The surface this binder covers is a patch of loops, edged by helix and strand, on a nuclear transport factor 2 family protein from Rhodospirillales.

The target sequence is MQNQAADVAGVQACIRAYLDGLYKGDTDLLFKTAFHPDARMNAADVGGERIHWTMAEFEKVILERGSPEAAGYPRKERIVSIDFAGPDTANVKVEVLVGLRDFTDLLACIRIDGGWKIIAKTYCLTREFATKEDVLAAVA

The binder, a nanobody, starts as EVQLVESGGGLVQAGGSLGLSCSASGLTSSIVAMGWYRQAPGKQREFVARITRSGVTKYADTVKGRFTISRDNAKNTVYLQMNSLKPEDTAVYYCSSEVGFGHEYWGQGTLVTVSS

Backbone model:
């Protein structure tokens, strides 16, 4: 709301690449377009596990786990808010379904050389479904 | 890859109890859920119970209130406590594990026979 349409559009494009990359398991979208290579992701607790990953570690996870799309999981996400600190700095809150799990992400974004990149992802598991059937029912 | 080994099957009288366990080995960090299915002779395999890594459970209606699934994530082991057993619970019980998105691994099965 506080920023010009071009700044909002740039952040939205970055977040779209991130969301598409997650759903498709697309490492180019995730690690060449959406994330800065020096980005970190952190969660205090996801299913009993503390998350503290580099992009290389996250890429390995993406490659090993496959794609929600290929496995027939539905897609559900929304950008909750974009909070600009200045012309090159934003914090984005996203809700995203990945497989059996709903997450809420806080994505710190910077604009450098040719566009916006995510430099930090801090997130939490907000809901987990026991089966794909339960996910499909909830999204329908 | 993930390998699953079941134990605990056997013969039990109707009304009795039996506990099953299933240990996973291999790339266990990628396991998102473990559970149990069963197959009686001449029947399709049916869902029994499932537990996610974070502890979310689901049960088939036919076993709710009698069966309890639990997990030990440190040992990558899932347990099925079966109480108030009935002859219709007789089946081969298969451990299952979901790894990543939609890839299911199966154990070899353990026979449970409930005599009346």
């Amino acid at each position: 709301m506080q920023n010009q349409a071009a700044d909002v559009a740039g952040v939205q494009a970055c977040i779209r690449a991130y969301l598409d990359g997650l759903y498709k398991g697309d490492t180019d979208l995730l690690f060449k377009t959406a994330f800065h290579p020096d980005a970190r992701m952190n969660a205090a607790d996801v299913g009993g596990e503390r998350i503290h990953w580099t992009m290389a570690e996250f890429e390995k996870v993406i490659l090993e786990r496959g794609s929600p799309e290929a496995a027939g999981y539905p897609r559900k996400e929304r950008i909750v808010s974009i909070d600009f600190a200045g012309p090159d700095t934003a914090n984005v809150k996203v809700e995203v379904l990945v497989g059996l799990r709903d997450f809420t992400d806080l994505l710190a974004c910077i604009r450098i050389d040719g566009g916006w990149k995510i430099i930090a992802k801090t997130y939490c598991l907000t809901r987990e479904f026991a089966t794909k059937e339960d996910v499909l029912a909830a999204v329908a | 890859e993930v390998q699953l080994v079941e134990s605990g099957g056997g013969l039990v009288q109707a009304g009795g109890s039996l506990g099953l366990s299933c240990s996973a080995s291999g790339l266990t960090s990628s396991i998102v859920a473990m559970g149990w299915y069963r197959q009686a002779p001449g029947k399709q395999r049916e869902f029994v119970a499932r537990i996610t890594r974070s502890g979310v459970t689901k049960y088939a209606d036919t076993v709710k209130g009698r069966f309890t699934i639990s997990r030990d994530n440190a040992k990558n082991t899932v347990y099925l406590q079966m109480n108030s057993l009935k002859p219709e619970d007789t089946a081969v019980y298969y451990c299952s594990s979901e790894v990543g998105f939609g890839h299911e691994y199966w154990g070899q099965g353990t026979l449970v026979t409930v005599s009346s």

Residues are numbered sequentially along each chain, not by an antibody scheme. Nothing here is measured: every structure and every effect on binding is a model's prediction. Each variant is built on the best design so far, called the baseline, and compared with it.

The binder's Arg50, in CDR2, hydrogen-bonds to the backbone of the target's Ala130. Its Phe101, in CDR3, makes a backbone hydrogen bond with the target's Arg65 and lies against Arg65 through Pro68, Tyr73, Val98 and Gly99. If R50T+F101N were made, would binding suffer? Yes, it is predicted to. Thr50 merely rests on Ala130, while Asn101 shifts its hydrogen bond to Gly66 and loses Tyr73, Val98 and Gly99. A polar side chain may suit this partly greasy patch poorly, though either mutation could be responsible.

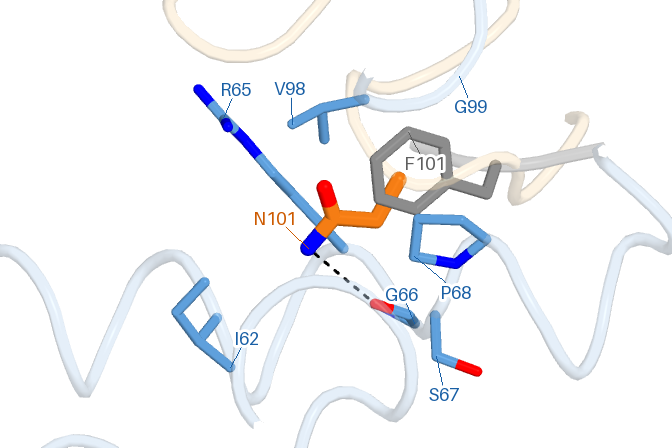
F101N is shown by the target's Arg65, Gly66 and Pro68, with the old side chain gray, the new one orange and target residues blue. Dashes in these pictures mark polar contacts in a single prediction; only those that persist from model to model count as bonds in the text.

What is the verdict on V56S+F101Y, which changes the same phenylalanine and a CDR2 valine lying against the target's Glu128 and Ala130? Detrimental, by prediction. The variant has no reliable docked position, so its contacts cannot be read. Both mutations add a hydroxyl to a nonpolar side chain, which may be costly to bury.

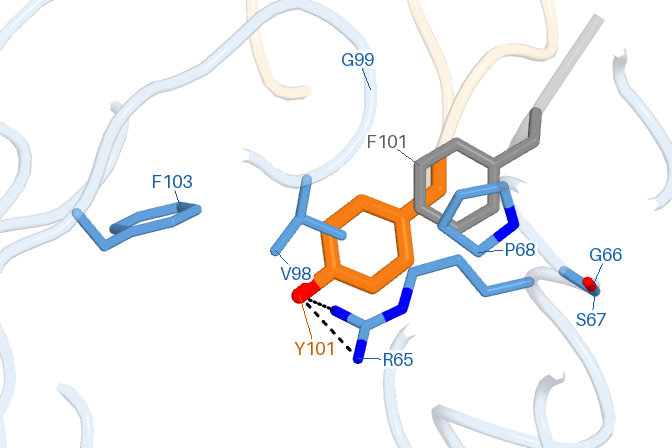
F101Y is shown with the target's Arg65, Pro68 and Val98.

The binder's Thr52 hydrogen-bonds to the target's Glu128 and nestles against it and Ala130. Does T52P undermine what the baseline does well? Yes, and predicted binding falls sharply. No convincing complex emerges. Proline has neither a hydroxyl nor a backbone NH to offer a carboxylate, and it may also distort CDR2.

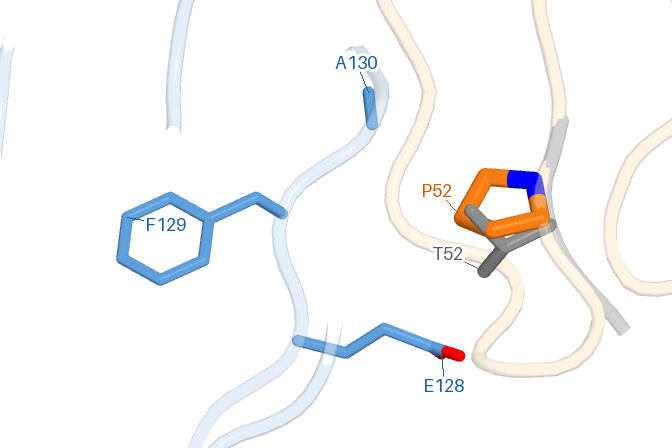
T52P, laid onto the earlier design's pose, is shown with the target's Glu128, Phe129 and Ala130.

The binder's Lys58 forms a salt bridge with the target's Asp134. What should we expect of K58Q? Probably diminished binding. The model cannot place this variant with confidence. Glutamine is long and polar but uncharged, so the lost attraction to the aspartate is the likely cost.

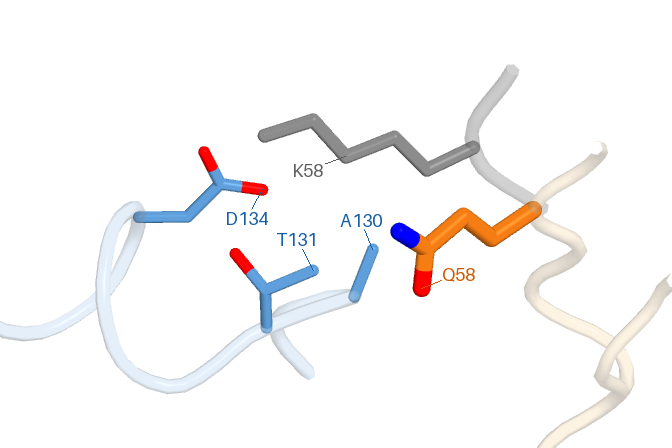
K58Q is shown with the target's Thr131 and Asp134.

The binder's Arg50 bonds to the target's Ala130 backbone, and its Glu98, in CDR3, hydrogen-bonds to the target's Tyr73. Is the R50W+E98D variant a tighter or a looser binder than the baseline? Looser, the model predicts, and its placement is uncertain. A rigid indole may crowd Ala130, or the shorter acid may serve Tyr73 less well.

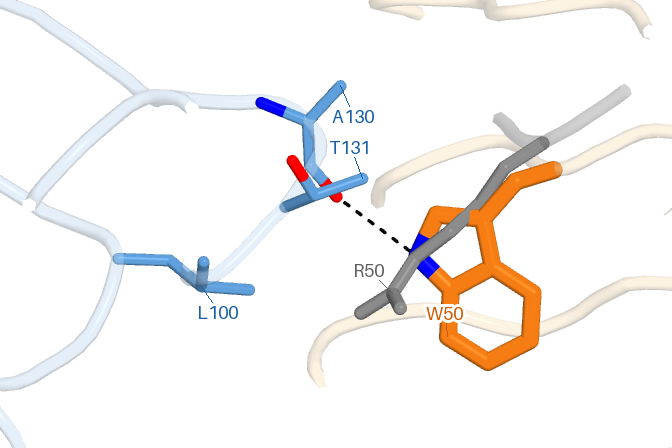
R50W is shown with the target's Leu100, Ala130 and Thr131.

The binder's Gly100 only grazes the target's Arg65, while its Lys58 pairs with Asp134. If K58W+G100Y were made, would binding suffer? Yes, severely in the prediction. No dependable pose is found. The charge pair is necessarily gone, and a ring in place of glycine may restrict CDR3 as well.

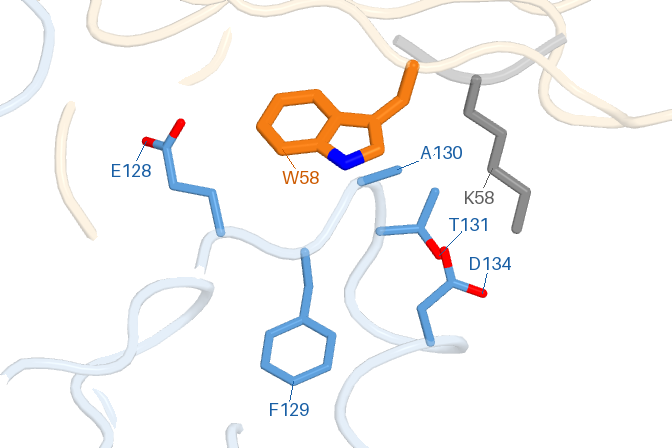
K58W is shown with the target's Ala130, Thr131 and Asp134.

And the verdict on T52P+G100F, which replaces the threonine bonded to the target's Glu128 and the glycine skimming Arg65? Strongly detrimental, as computed, with no trustworthy complex to inspect. Proline alone already brings a large predicted loss, so we learn little about the phenylalanine.

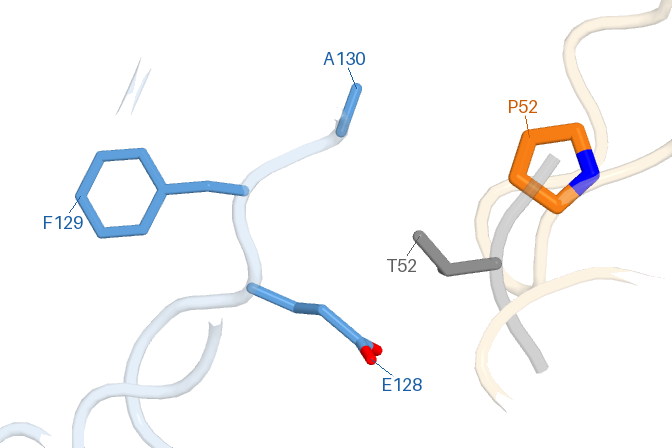
T52P is shown beside the target's Glu128 and Ala130.

The binder's Arg53 brushes the target's Gly47 and Arg101, and its Gly102 brushes Ala71 and Tyr73. Does R53H+G102M undermine the baseline? Yes, predicted binding weakens, and the docking becomes uncertain. Such faint starting contacts do not explain the loss, although CDR3 may need the flexibility of its glycine.

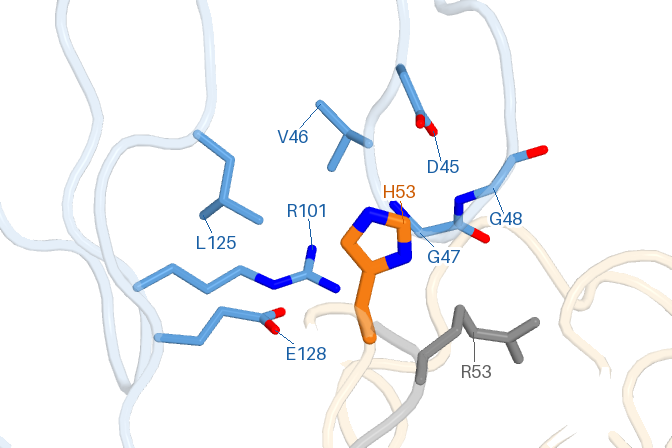
R53H is shown with the target's Gly47, Gly48 and Arg101.

The binder's Thr52 and Ser54 both hydrogen-bond to the target's Glu128. What is the expected outcome of T52F+S54A? Probably weaker binding. The model settles on no clear arrangement. Both hydroxyls are removed, which plausibly leaves the carboxylate short of partners and facing a bulky ring.

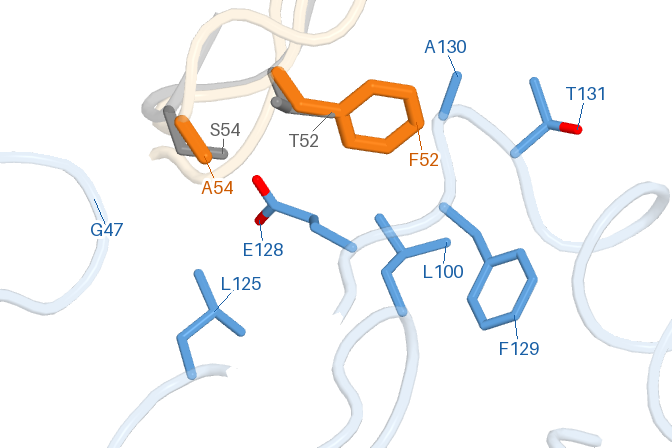
T52F+S54A, laid onto the earlier design's pose, is shown with the target's Glu128, Phe129 and Ala130.

Does T52F+F101I, which changes the threonine on the target's Glu128 and the ring spanning Arg65 to Gly99, give a tighter or a looser binder? Looser, by prediction, and without a credible pose. A hydroxyl and an aromatic ring leave separate parts of the interface together, so this variant alone cannot assign the blame.

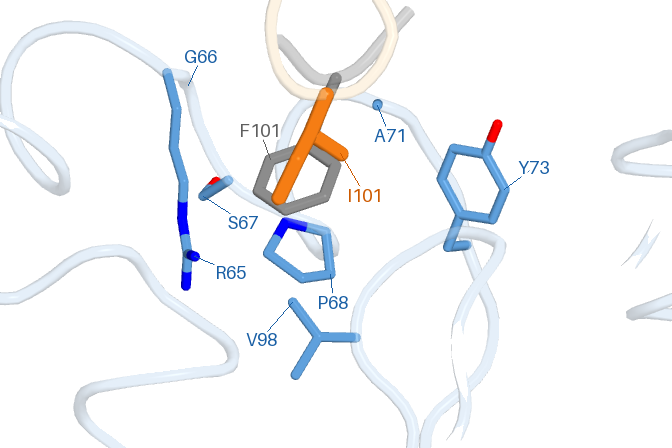
F101I is shown with the target's Arg65, Pro68 and Tyr73.

If F101I were made alone, replacing the ring that lies across the target's Arg65 through Pro68, Tyr73, Val98 and Gly99, would binding suffer? No, predicted binding improves greatly, and this variant becomes the baseline. Ile101 keeps the backbone bond to Arg65 and rests on Arg65, Ser67, Pro68 and Tyr73. Elsewhere the binder's Val32, Phe47 and Arg53 come to lie against the target's Arg101, Thr131 and Gly47 respectively, though its Val56 leaves Ala130. A compact hydrophobic side chain seems to let the whole nanobody seat better. We can also now trace the previous variant's loss to T52F.

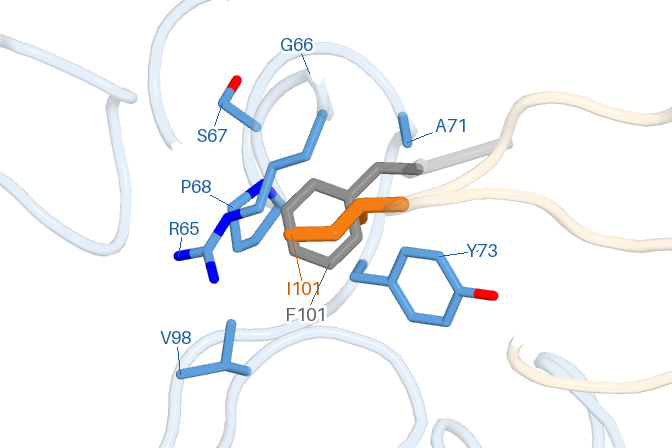
F101I is shown among the target's Arg65, Ser67, Pro68 and Tyr73.

The binder's Thr52 still bonds to the target's Glu128, and its Glu98 bonds to Tyr73 while leaning on Leu100. The verdict on T52Y+E98V? Heavily detrimental in the model, which offers no reliable complex. Tyrosine probably carries its hydroxyl too far out to replace threonine's, and valine's side chain cannot hydrogen-bond to Tyr73.

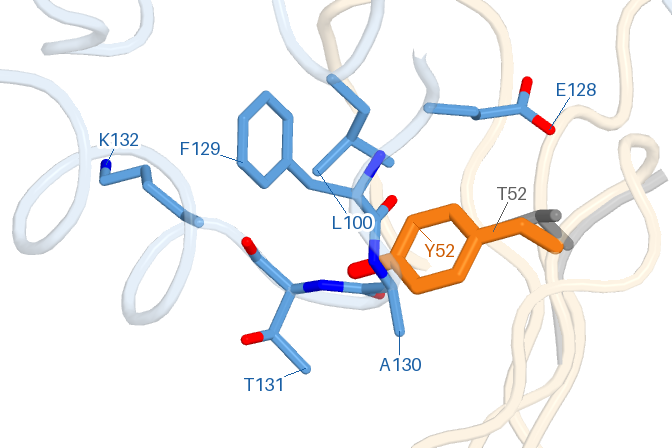
T52Y, laid onto the earlier design's pose, is shown with the target's Glu128, Ala130 and Thr131.

The binder's Arg53 now rests on the target's Gly47, close to the like charge of the target's Arg101, and its His103 hydrogen-bonds to the Arg65 backbone. Does R53Y+H103Q undermine the baseline? No, it builds on it, with better predicted binding, and both mutations are carried forward. Tyr53 lies against Gly47 and Gly48, while Gln103 bonds to the backbones of Glu64 and Arg65. Relief of repulsion, a broad ring on exposed glycines and the amide's wider bonding could each contribute.

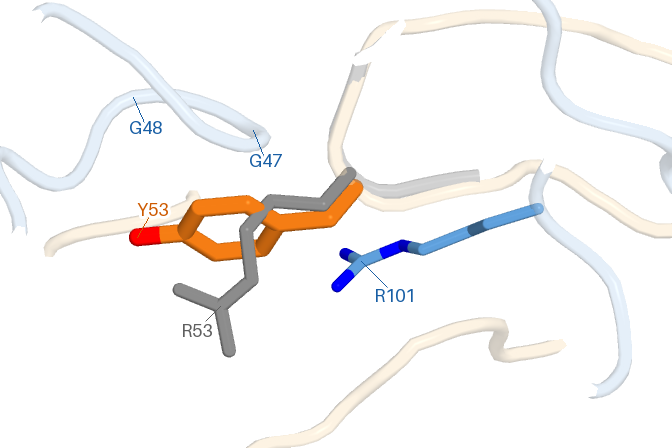
R53Y is shown with the target's Gly47, Gly48 and Arg101.

The binder's Ile101 bonds to the target's Arg65 through its backbone and sits against Arg65 through Pro68 and Tyr73. What do we expect from I101Y? Probably much weaker binding. Tyr101 keeps these contacts and adds Val98 and Gly99, as phenylalanine did. However, the binder's Val32 loses the target's Leu100 and Arg101, and its Phe47 loses Thr131. A ring here appears to gain local contact at the expense of the wider fit.

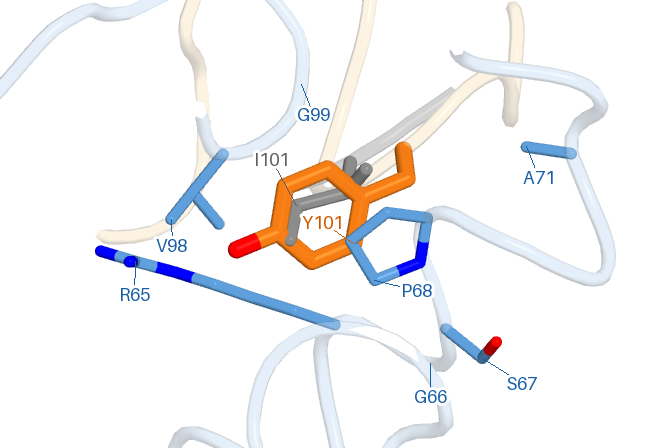
I101Y is shown with the target's Arg65, Pro68, Val98 and Gly99.

With the binder's Arg50 bonded to the target's Ala130 backbone and its Thr52 touching Glu128 and Ala130, is R50A+T52S a tighter or a looser binder? Tighter, the model predicts, and it becomes the baseline. Ala50 rests on Ala130, and Ser52 keeps the bond to Glu128. The backbone of the binder's Tyr53 now also bonds to Glu128, and Lys58 reaches Thr131, while Val56 slips off Glu128. Smaller side chains may let CDR2 settle closer, though the credit cannot be divided between them.

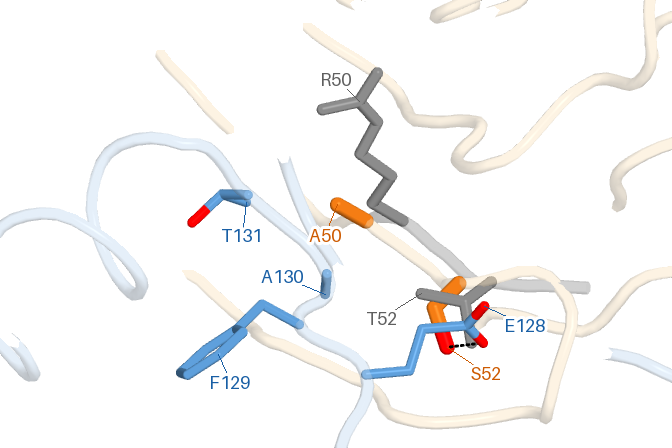
R50A+T52S is shown with the target's Glu128, Ala130 and Thr131.

The binder's Ala50 sits on the target's Ala130, which its Ile51 scarcely reaches. If A50N+I51F were made, would binding suffer? Yes, the predicted loss is large. Asn50 bonds to the Ala130 backbone, and Phe51 makes no consistent contact with the target. The binder's Val56 regains Glu128, but its Val32 loses Leu100 and Arg101 and its Lys58 loses Thr131. Added bulk at either position may shift the binder, at a cost the new bond does not repay.

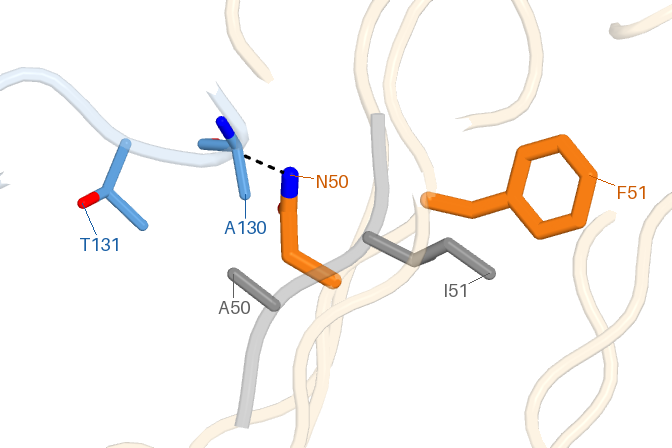
A50N+I51F is shown with the target's Ala130 and Thr131.

The binder's Tyr53 lies on the target's Gly47 and bonds to its backbone and to Glu128, while the binder's Glu98 bonds to Tyr73 and touches both it and Leu100. What is the verdict on Y53R+E98D? Detrimental, by prediction. Arg53 keeps those contacts and adds a salt bridge to the target's Glu49, and Asp98 still bonds to Tyr73 but no longer lies against it. Despite some gains elsewhere, Ile101 loses Tyr73 and its backbone bond to Arg65, and Gln103 loses its bond to Glu64. The shorter acid may pull CDR3 out of place, but the arginine could share the blame.

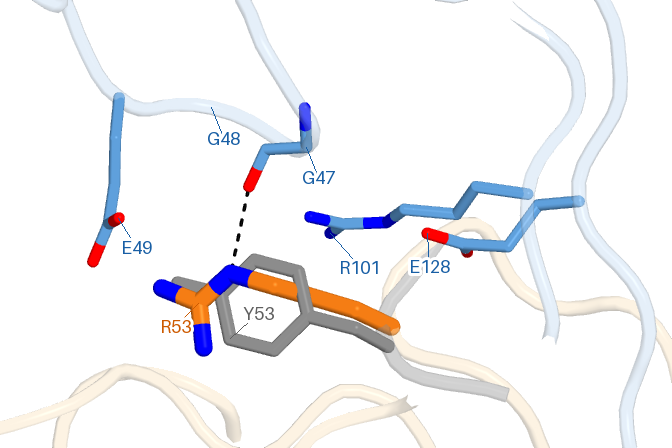
Y53R is shown with the target's Gly47, Glu49, Arg101 and Glu128.

The best design overall therefore carries R50A+T52S+R53Y+F101I+H103Q. It is predicted to bind far better than the starting nanobody, with a confidently modelled interface.

Its sequence is EVQLVESGGGLVQAGGSLGLSCSASGLTSSIVAMGWYRQAPGKQREFVAAISYSGVTKYADTVKGRFTISRDNAKNTVYLQMNSLKPEDTAVYYCSSEVGIGQEYWGQGTLVTVSS

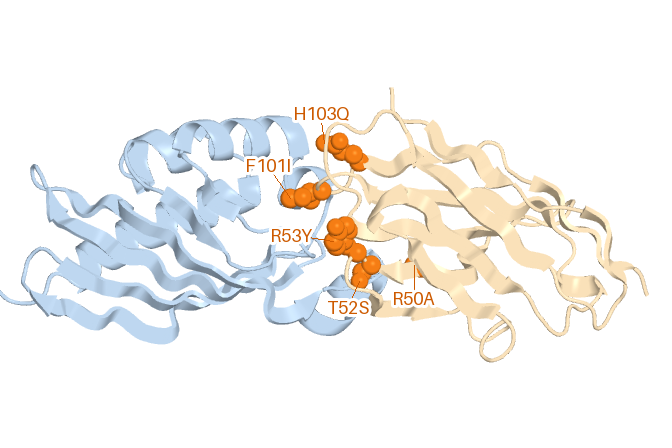
The whole final complex is shown with the target pale blue, the binder pale orange and the side chains that differ from the start as orange spheres.

What, then, does this target want from a binder? In CDR3, the predictions favor a compact hydrophobic isoleucine at 101, against the target's Arg65, Pro68 and Tyr73. In CDR2, they favor small hydroxyl side chains at 52 and 54 for the target's Glu128, and a positive lysine at 58 for Asp134. With less certainty, since they were changed only in pairs, they favor alanine at 50 over Ala130, tyrosine at 53 on Gly47, a full-length glutamate at 98 for Tyr73, and glutamine at 103 for the backbone of Glu64 and Arg65. The binder's Val32 and Phe47 complete the modelled fit, on the target's Leu100 and Arg101 and on Thr131 respectively.

The predictions argue against proline or a ring at 52, a ring at 101 and the loss of charge at 58. More tentatively, they discourage bulk at 50 and 51 or in place of the CDR3 glycines. A new hydrogen bond or salt bridge is a poor bargain in these models when the rest of the interface loosens along with it.